Engineer: A tyrosine on a helix stands out at this site, which also includes several arginines and tyrosine-bearing strands and loops. The target is an N-acetyltransferase from Pseudidiomarina taiwanensis.

Target sequence: MRNNMTLQLRTASVDDLEPLLQLEQSCFDSDQLGRVNLRYLLQSPTAHVRLIEQLTHDQFSVVGYSIGLTRANSKIWRIYSLAVAAQARGQGIAARLIEDSLIRAKQLGCQTVSLEVMTTNTAALALYRRFGFEVTDLLAQYYENGEDGYRMRLTLREPN

Starting nanobody: QVQLVESGGGLVQAGGSLRLSCAASRRDAAYWVMAWFRQAPGKEREFVAKISPSGGRTTYGDSVKGRFTISRDNAEYLVYLQMDSLKPEDTAVYYCAADPGPYGDKDPEYWQYWGQGTQVTVSS

Analyst: Every structure and binding effect here is a computational prediction, with no experimental measurement behind it. That tyrosine is target Tyr40, which the binder's CDR1 and CDR3 loops both touch. Mutations always refer to the binder, and each design builds on the best so far, the incumbent.

Engineer: What does Pro100Gly/Pro102Val do in CDR3?

Analyst: It is expected to hurt. Binder Pro100 rests against target Tyr40 and Leu41, and Pro102 against target Asp31 and Tyr80. The mutant has no reliable pose, perhaps because removing prolines loosens the loop.

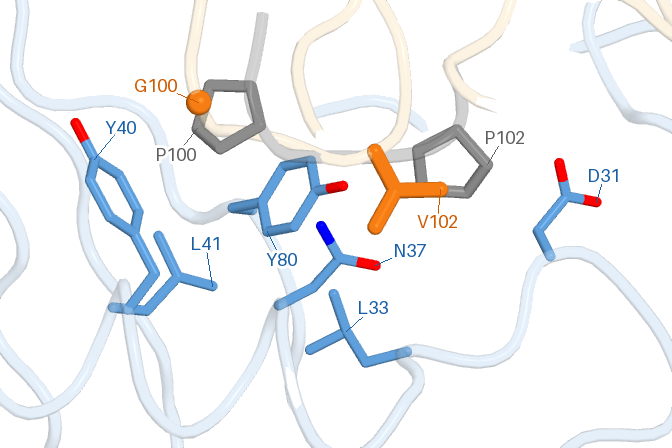
Pro100Gly/Pro102Val near target Asp31, Tyr40, Leu41 and Tyr80, with old side chains gray, new ones orange and target residues blue. Only one of the repeated predictions is pictured each time, with dashes for its possible hydrogen bonds; the text counts only contacts that most of the models share.

Engineer: And Tyr31Phe/Gln112Asp?

Analyst: It scores below the start. Originally, CDR1's Tyr31 touches target Val36, and CDR3's Gln112 hydrogen-bonds to target Thr46. Aspartate may be too short for that bond, but the new pose is uncertain.

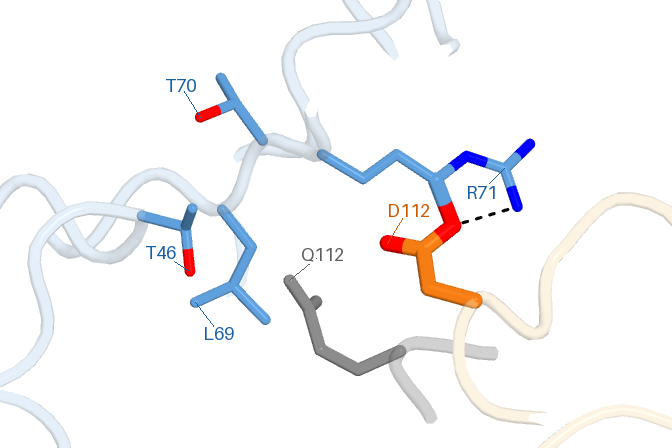
Gln112Asp beside target Thr46 and Arg71.

Engineer: What about Tyr31His/Ser54Met/Tyr103Phe/Glu109Ala?

Analyst: The predicted effect is neutral. Histidine preserves the contacts with target Val36 and Asn37, while phenylalanine keeps target Asp31, Tyr80 and Tyr142 but loses Tyr143. Alanine gives up target Ile76, and the CDR2 methionine finds no lasting partner.

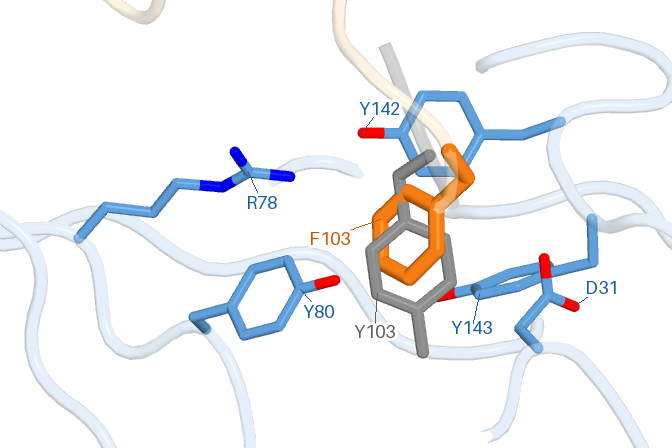
Tyr103Phe among target Asp31, Tyr80, Tyr142 and Tyr143.

Engineer: How does Asp105Ile/Tyr113Asn fare?

Analyst: It is computed to be unfavorable. CDR3 loses the charge that pairs with target Arg151 and the ring that lies against target Tyr40. Either could matter, and no dependable pose separates them.

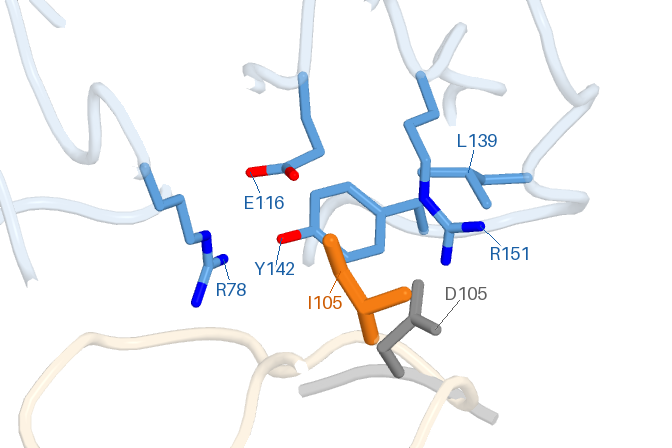
Asp105Ile near target Arg78, Tyr142 and Arg151.

Engineer: And Tyr31Asn/Gly101Pro/Asp105Glu/Tyr110Lys?

Analyst: It scores level with the start, which remains the incumbent. Glutamate retains the salt bridge to target Arg151, proline adds contact with target Asp31, and asparagine lets go of target Val36. Lysine sheds most of binder Tyr110's contacts and sits near the like charge of target Arg153. Gains may offset losses.

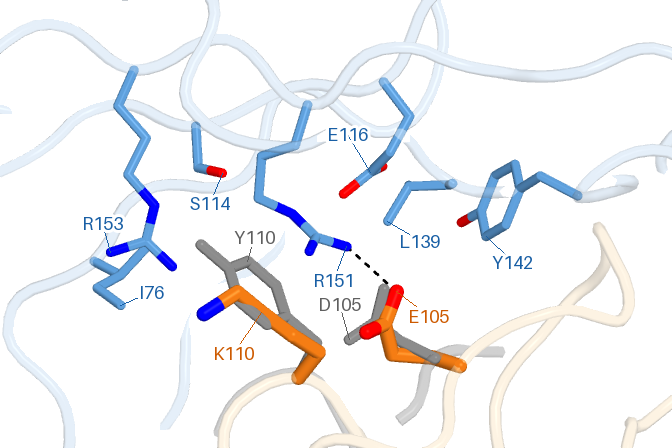
Asp105Glu/Tyr110Lys near target Ile76, Arg151 and Arg153.

Engineer: What does Trp32Phe/Gln112Glu do?

Analyst: It brings a large predicted gain and becomes the incumbent. In CDR1, phenylalanine stays against target Tyr40 while dropping tryptophan's hydrogen bond to target Asn37. Glutamate keeps the bond to target Thr46 and adds a salt bridge to target Arg71. The charge pairing looks attractive, but neither mutation is isolated.

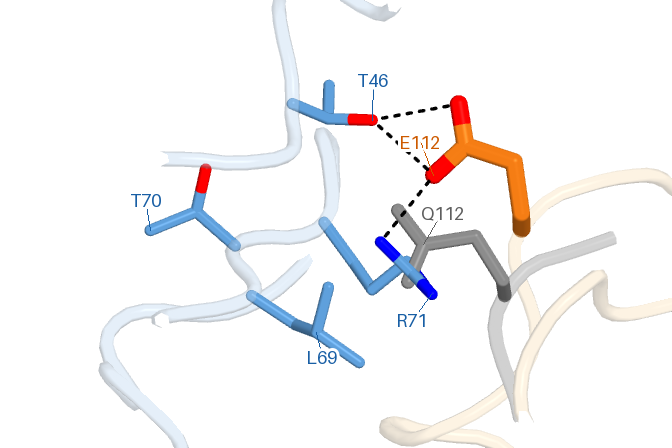
Gln112Glu beside target Thr46 and Arg71.

Engineer: From there, Pro102Ser/Tyr110Val?

Analyst: The predicted effect is negative. Serine only grazes target Tyr80, where proline sat snugly. Valine makes a backbone hydrogen bond to target Arg71 but loses tyrosine's packing against target Ile76, Arg78 and Arg151, probably for lack of reach.

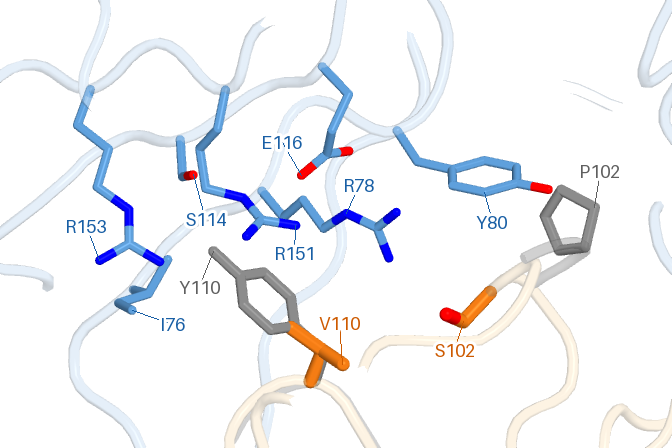
Pro102Ser/Tyr110Val near target Ile76, Arg78, Tyr80 and Arg151.

Engineer: And Arg57Leu/Tyr110Phe?

Analyst: It scores about the same, so the incumbent stays. Phenylalanine preserves that packing without the hydrogen bond to target Ser114, suggesting the ring matters more than the hydroxyl. In CDR2, leucine still touches target Glu144 but loses arginine's bonds to the target backbone.

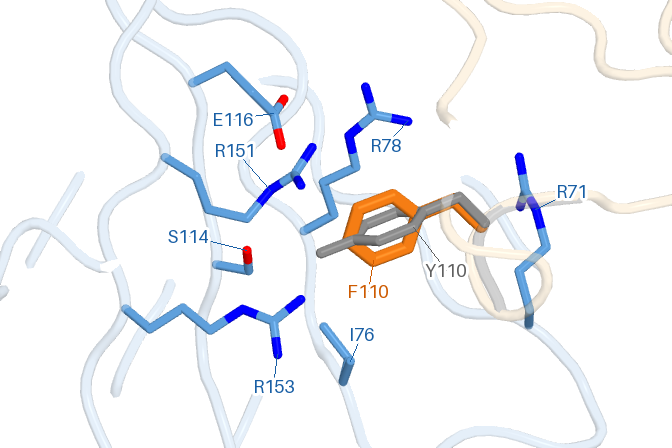
Tyr110Phe among target Ile76, Arg78, Ser114 and Arg151.

Engineer: What about Pro100Asp/Tyr103Pro/Gly104Ala/Glu112Asp?

Analyst: It is expected to hurt badly, and no trustworthy pose emerges. Placing a charge where binder Pro100 meets target Tyr40 and Leu41 could be costly, but simultaneous CDR3 changes obscure the cause.

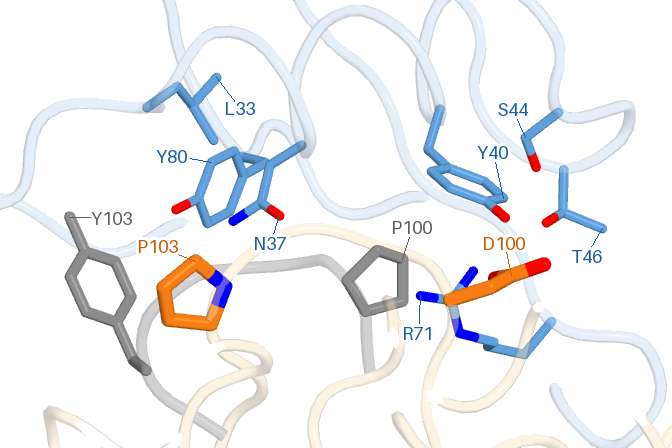
Pro100Asp/Tyr103Pro with target Asn37, Tyr40 and Tyr80.

Engineer: How does Tyr31His/Phe32Gln fare?

Analyst: It scores far below the incumbent. Histidine again holds target Val36 and Asn37, whereas glutamine hardly reaches target Tyr40. Lost ring-to-ring packing is the likelier explanation.

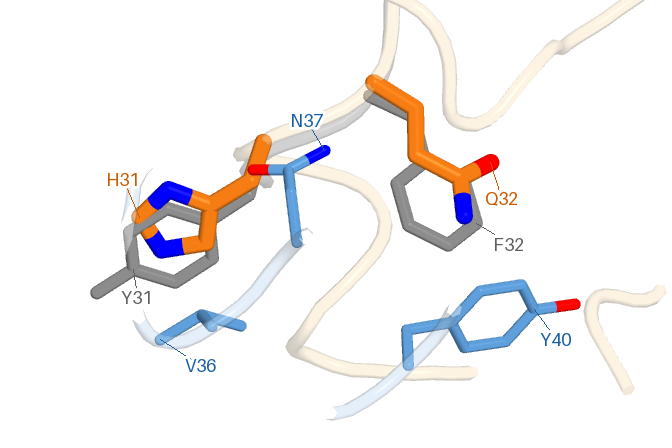
Tyr31His/Phe32Gln beside target Val36, Asn37 and Tyr40.

Engineer: And Tyr31Leu/Pro100Leu/Asp105Pro/Tyr110Thr?

Analyst: It gives a large predicted loss, and the binder cannot be placed reliably. The replaced residues pack against target Val36, Tyr40 and Ile76 and supply the salt bridge to target Arg151, so several supports may fail together.

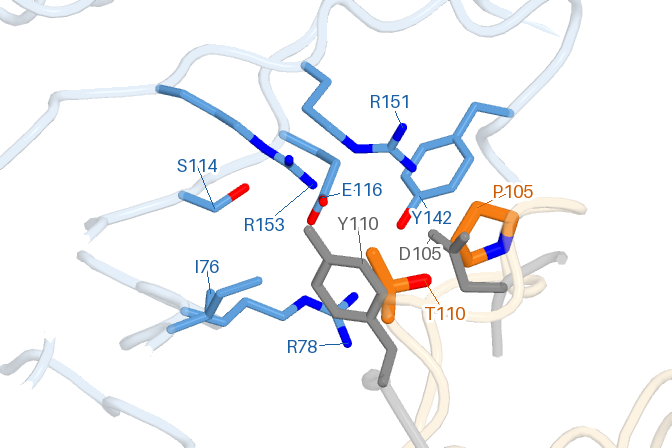
Asp105Pro/Tyr110Thr near target Ile76, Arg78 and Arg151.

Engineer: What does Pro102Arg/Glu112Asp do?

Analyst: It is computed to be unfavorable. Arginine trades packing against target Tyr80 for a backbone bond to it and contact with target Asp31 and Gln32. Aspartate still pairs with target Arg71 but loses target Thr46, suggesting that charge cannot substitute for length.

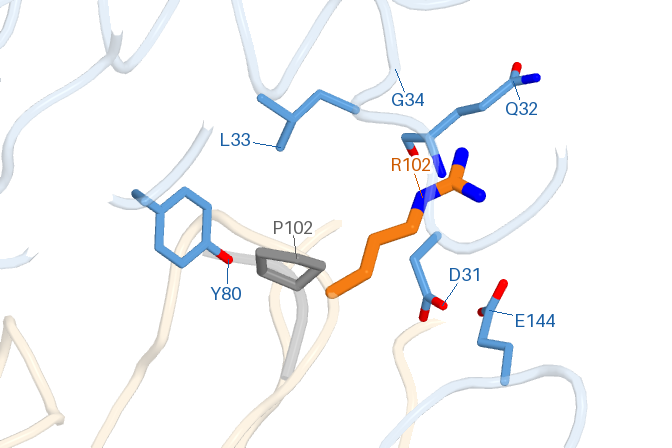
Pro102Arg near target Asp31, Gln32 and Tyr80.

Engineer: And Phe32Leu/Tyr103Glu?

Analyst: The predicted effect is negative. Leucine loses contact with target Tyr40. Glutamate gains a salt bridge to target Arg78, but abandons target Tyr80, Tyr142 and Tyr143 and lies close to the negative target Asp31.

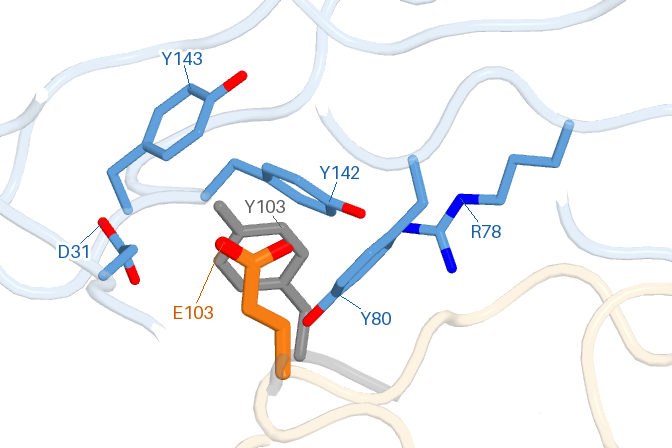
Tyr103Glu among target Asp31, Arg78, Tyr142 and Tyr143.

Engineer: What about Ser54Asp/Tyr103Pro/Lys106Glu/Trp111Thr?

Analyst: It is expected to help and becomes the incumbent. The new proline keeps target Tyr142 and Tyr143, while neighboring binder Pro102 now meets target Asp31 and Glu144 and bonds through its backbone to target Tyr80. The other mutated positions make little or no contact before or after. A stiffer loop or added negative charge might suit this arginine-rich site, but the contacts do not settle it.

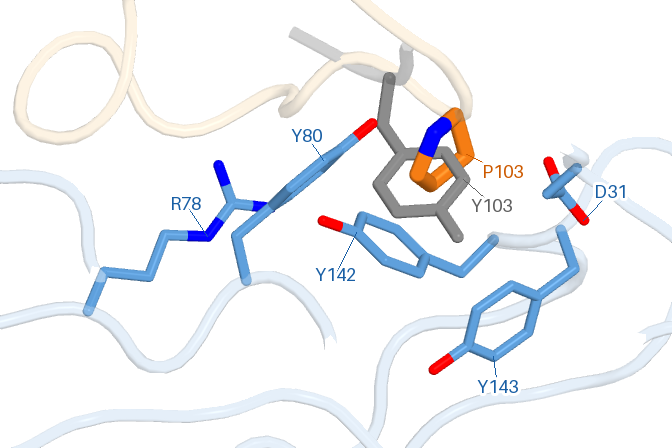
Tyr103Pro among target Asp31, Tyr80, Tyr142 and Tyr143.

Engineer: From there, Phe32Gly/Ser52Ala/Pro53Arg/Asp99Leu?

Analyst: It scores far below the incumbent, with no credible pose. Glycine removes the ring facing target Tyr40. The other replaced residues only brush target Glu144 or Arg71, though they may shape the loops.

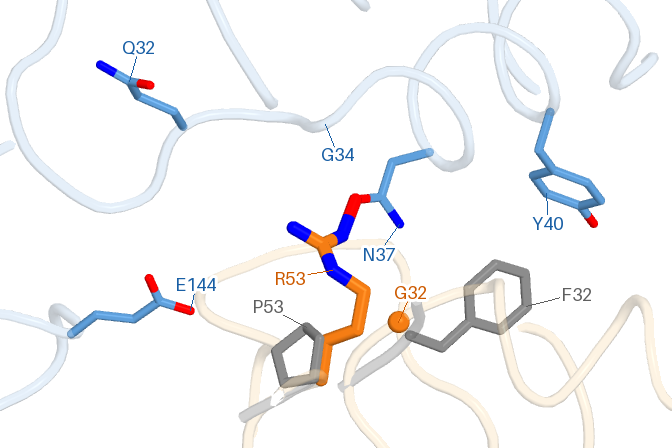
Phe32Gly/Pro53Arg with target Asn37, Tyr40 and Glu144.

Engineer: And Pro53Lys/Tyr110Lys?

Analyst: The predicted effect is strongly negative, and the pose is unresolved. Lysine replaces a ring nestled by target Ile76, Arg151 and Arg153, so repulsion is plausible. Yet Tyr110Lys also appears in an earlier neutral design, so the CDR2 mutation or the surrounding sequence probably matters.

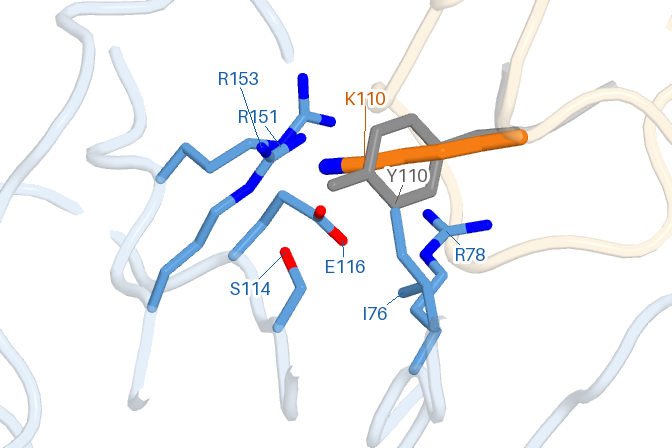
Tyr110Lys laid onto the earlier design's pose, near target Ile76, Arg151 and Arg153.

Engineer: How does Tyr31Phe/Glu112Gln fare?

Analyst: It is computed to be strongly favorable and becomes the incumbent. Phenylalanine retains target Val36 and Asn37. Glutamine surrenders the salt bridge to target Arg71 but keeps target Thr46, touches target Leu69 and hydrogen-bonds to the backbone of target Thr70. Its amide can donate a hydrogen bond, unlike a carboxylate, which may explain the fit, although either mutation could contribute.

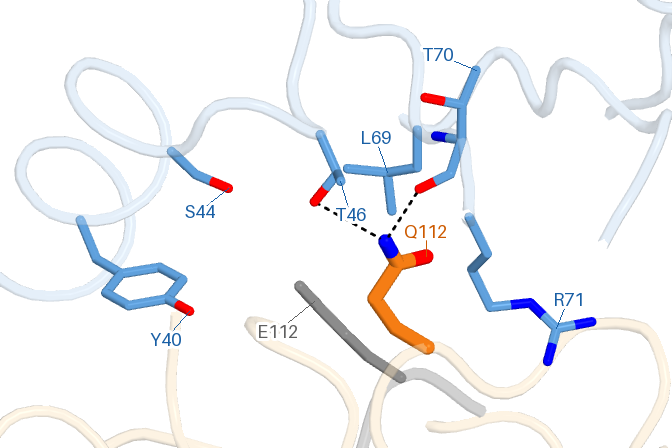
Glu112Gln beside target Thr46, Leu69, Thr70 and Arg71.

Engineer: And Asp28Ile/Tyr113Met?

Analyst: It brings a large predicted loss. Both original residues touch target Tyr40. The binder now adopts a different pose, with the CDR1 isoleucine lacking a stable partner and methionine against target Asn37 and Tyr80.

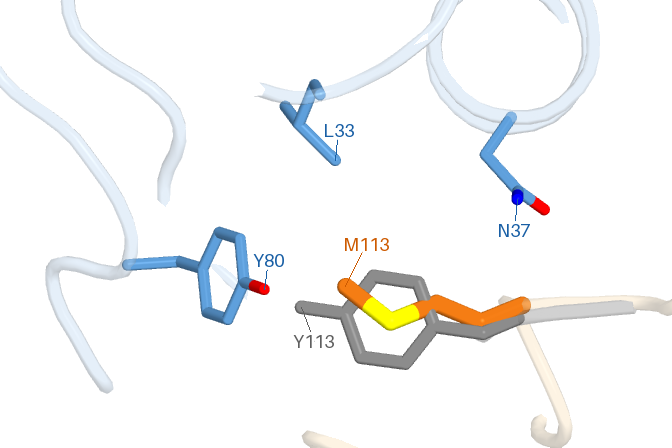
Tyr113Met near target Leu33, Asn37 and Tyr80, with the old binder laid onto the new pose.

Engineer: Which design is best overall?

Analyst: The one carrying Tyr31Phe/Trp32Phe/Ser54Asp/Tyr103Pro/Lys106Glu/Trp111Thr, with binder Gln112 restored. It scores far above the start, and its interface is predicted with confidence.

Final sequence: QVQLVESGGGLVQAGGSLRLSCAASRRDAAFFVMAWFRQAPGKEREFVAKISPDGGRTTYGDSVKGRFTISRDNAEYLVYLQMDSLKPEDTAVYYCAADPGPPGDEDPEYTQYWGQGTQVTVSS

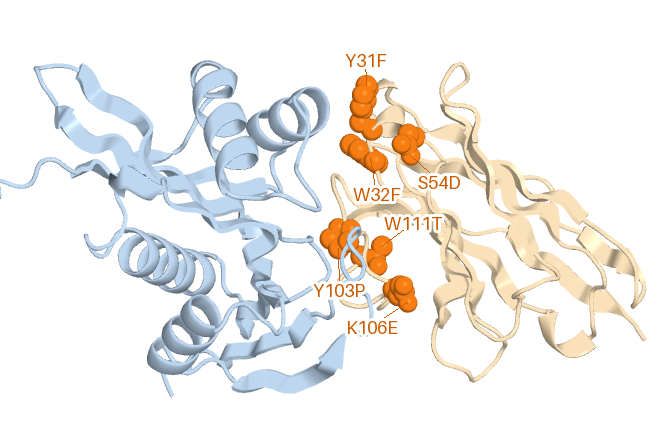
The final complex, with the target pale blue, the binder pale orange and side chains differing from the start as orange spheres.

Engineer: So what does this target want from a binder?

Analyst: The predictions favor rings around target Tyr40, supplied by binder Phe32, Pro100 and Tyr113. They also favor prolines at binder positions 102 and 103, an acid at 105 facing target Arg151, and an aromatic ring at 110 against target Ile76. Binder position 112 suits a polar side chain long enough to reach target Thr46, and it need not be charged.

Designs tend to score lower when they strip the rings around target Tyr40, replace binder Pro102, remove the acid at binder 105 or shorten binder 112 to aspartate. Because the mutations come in groups, each preference remains an inference.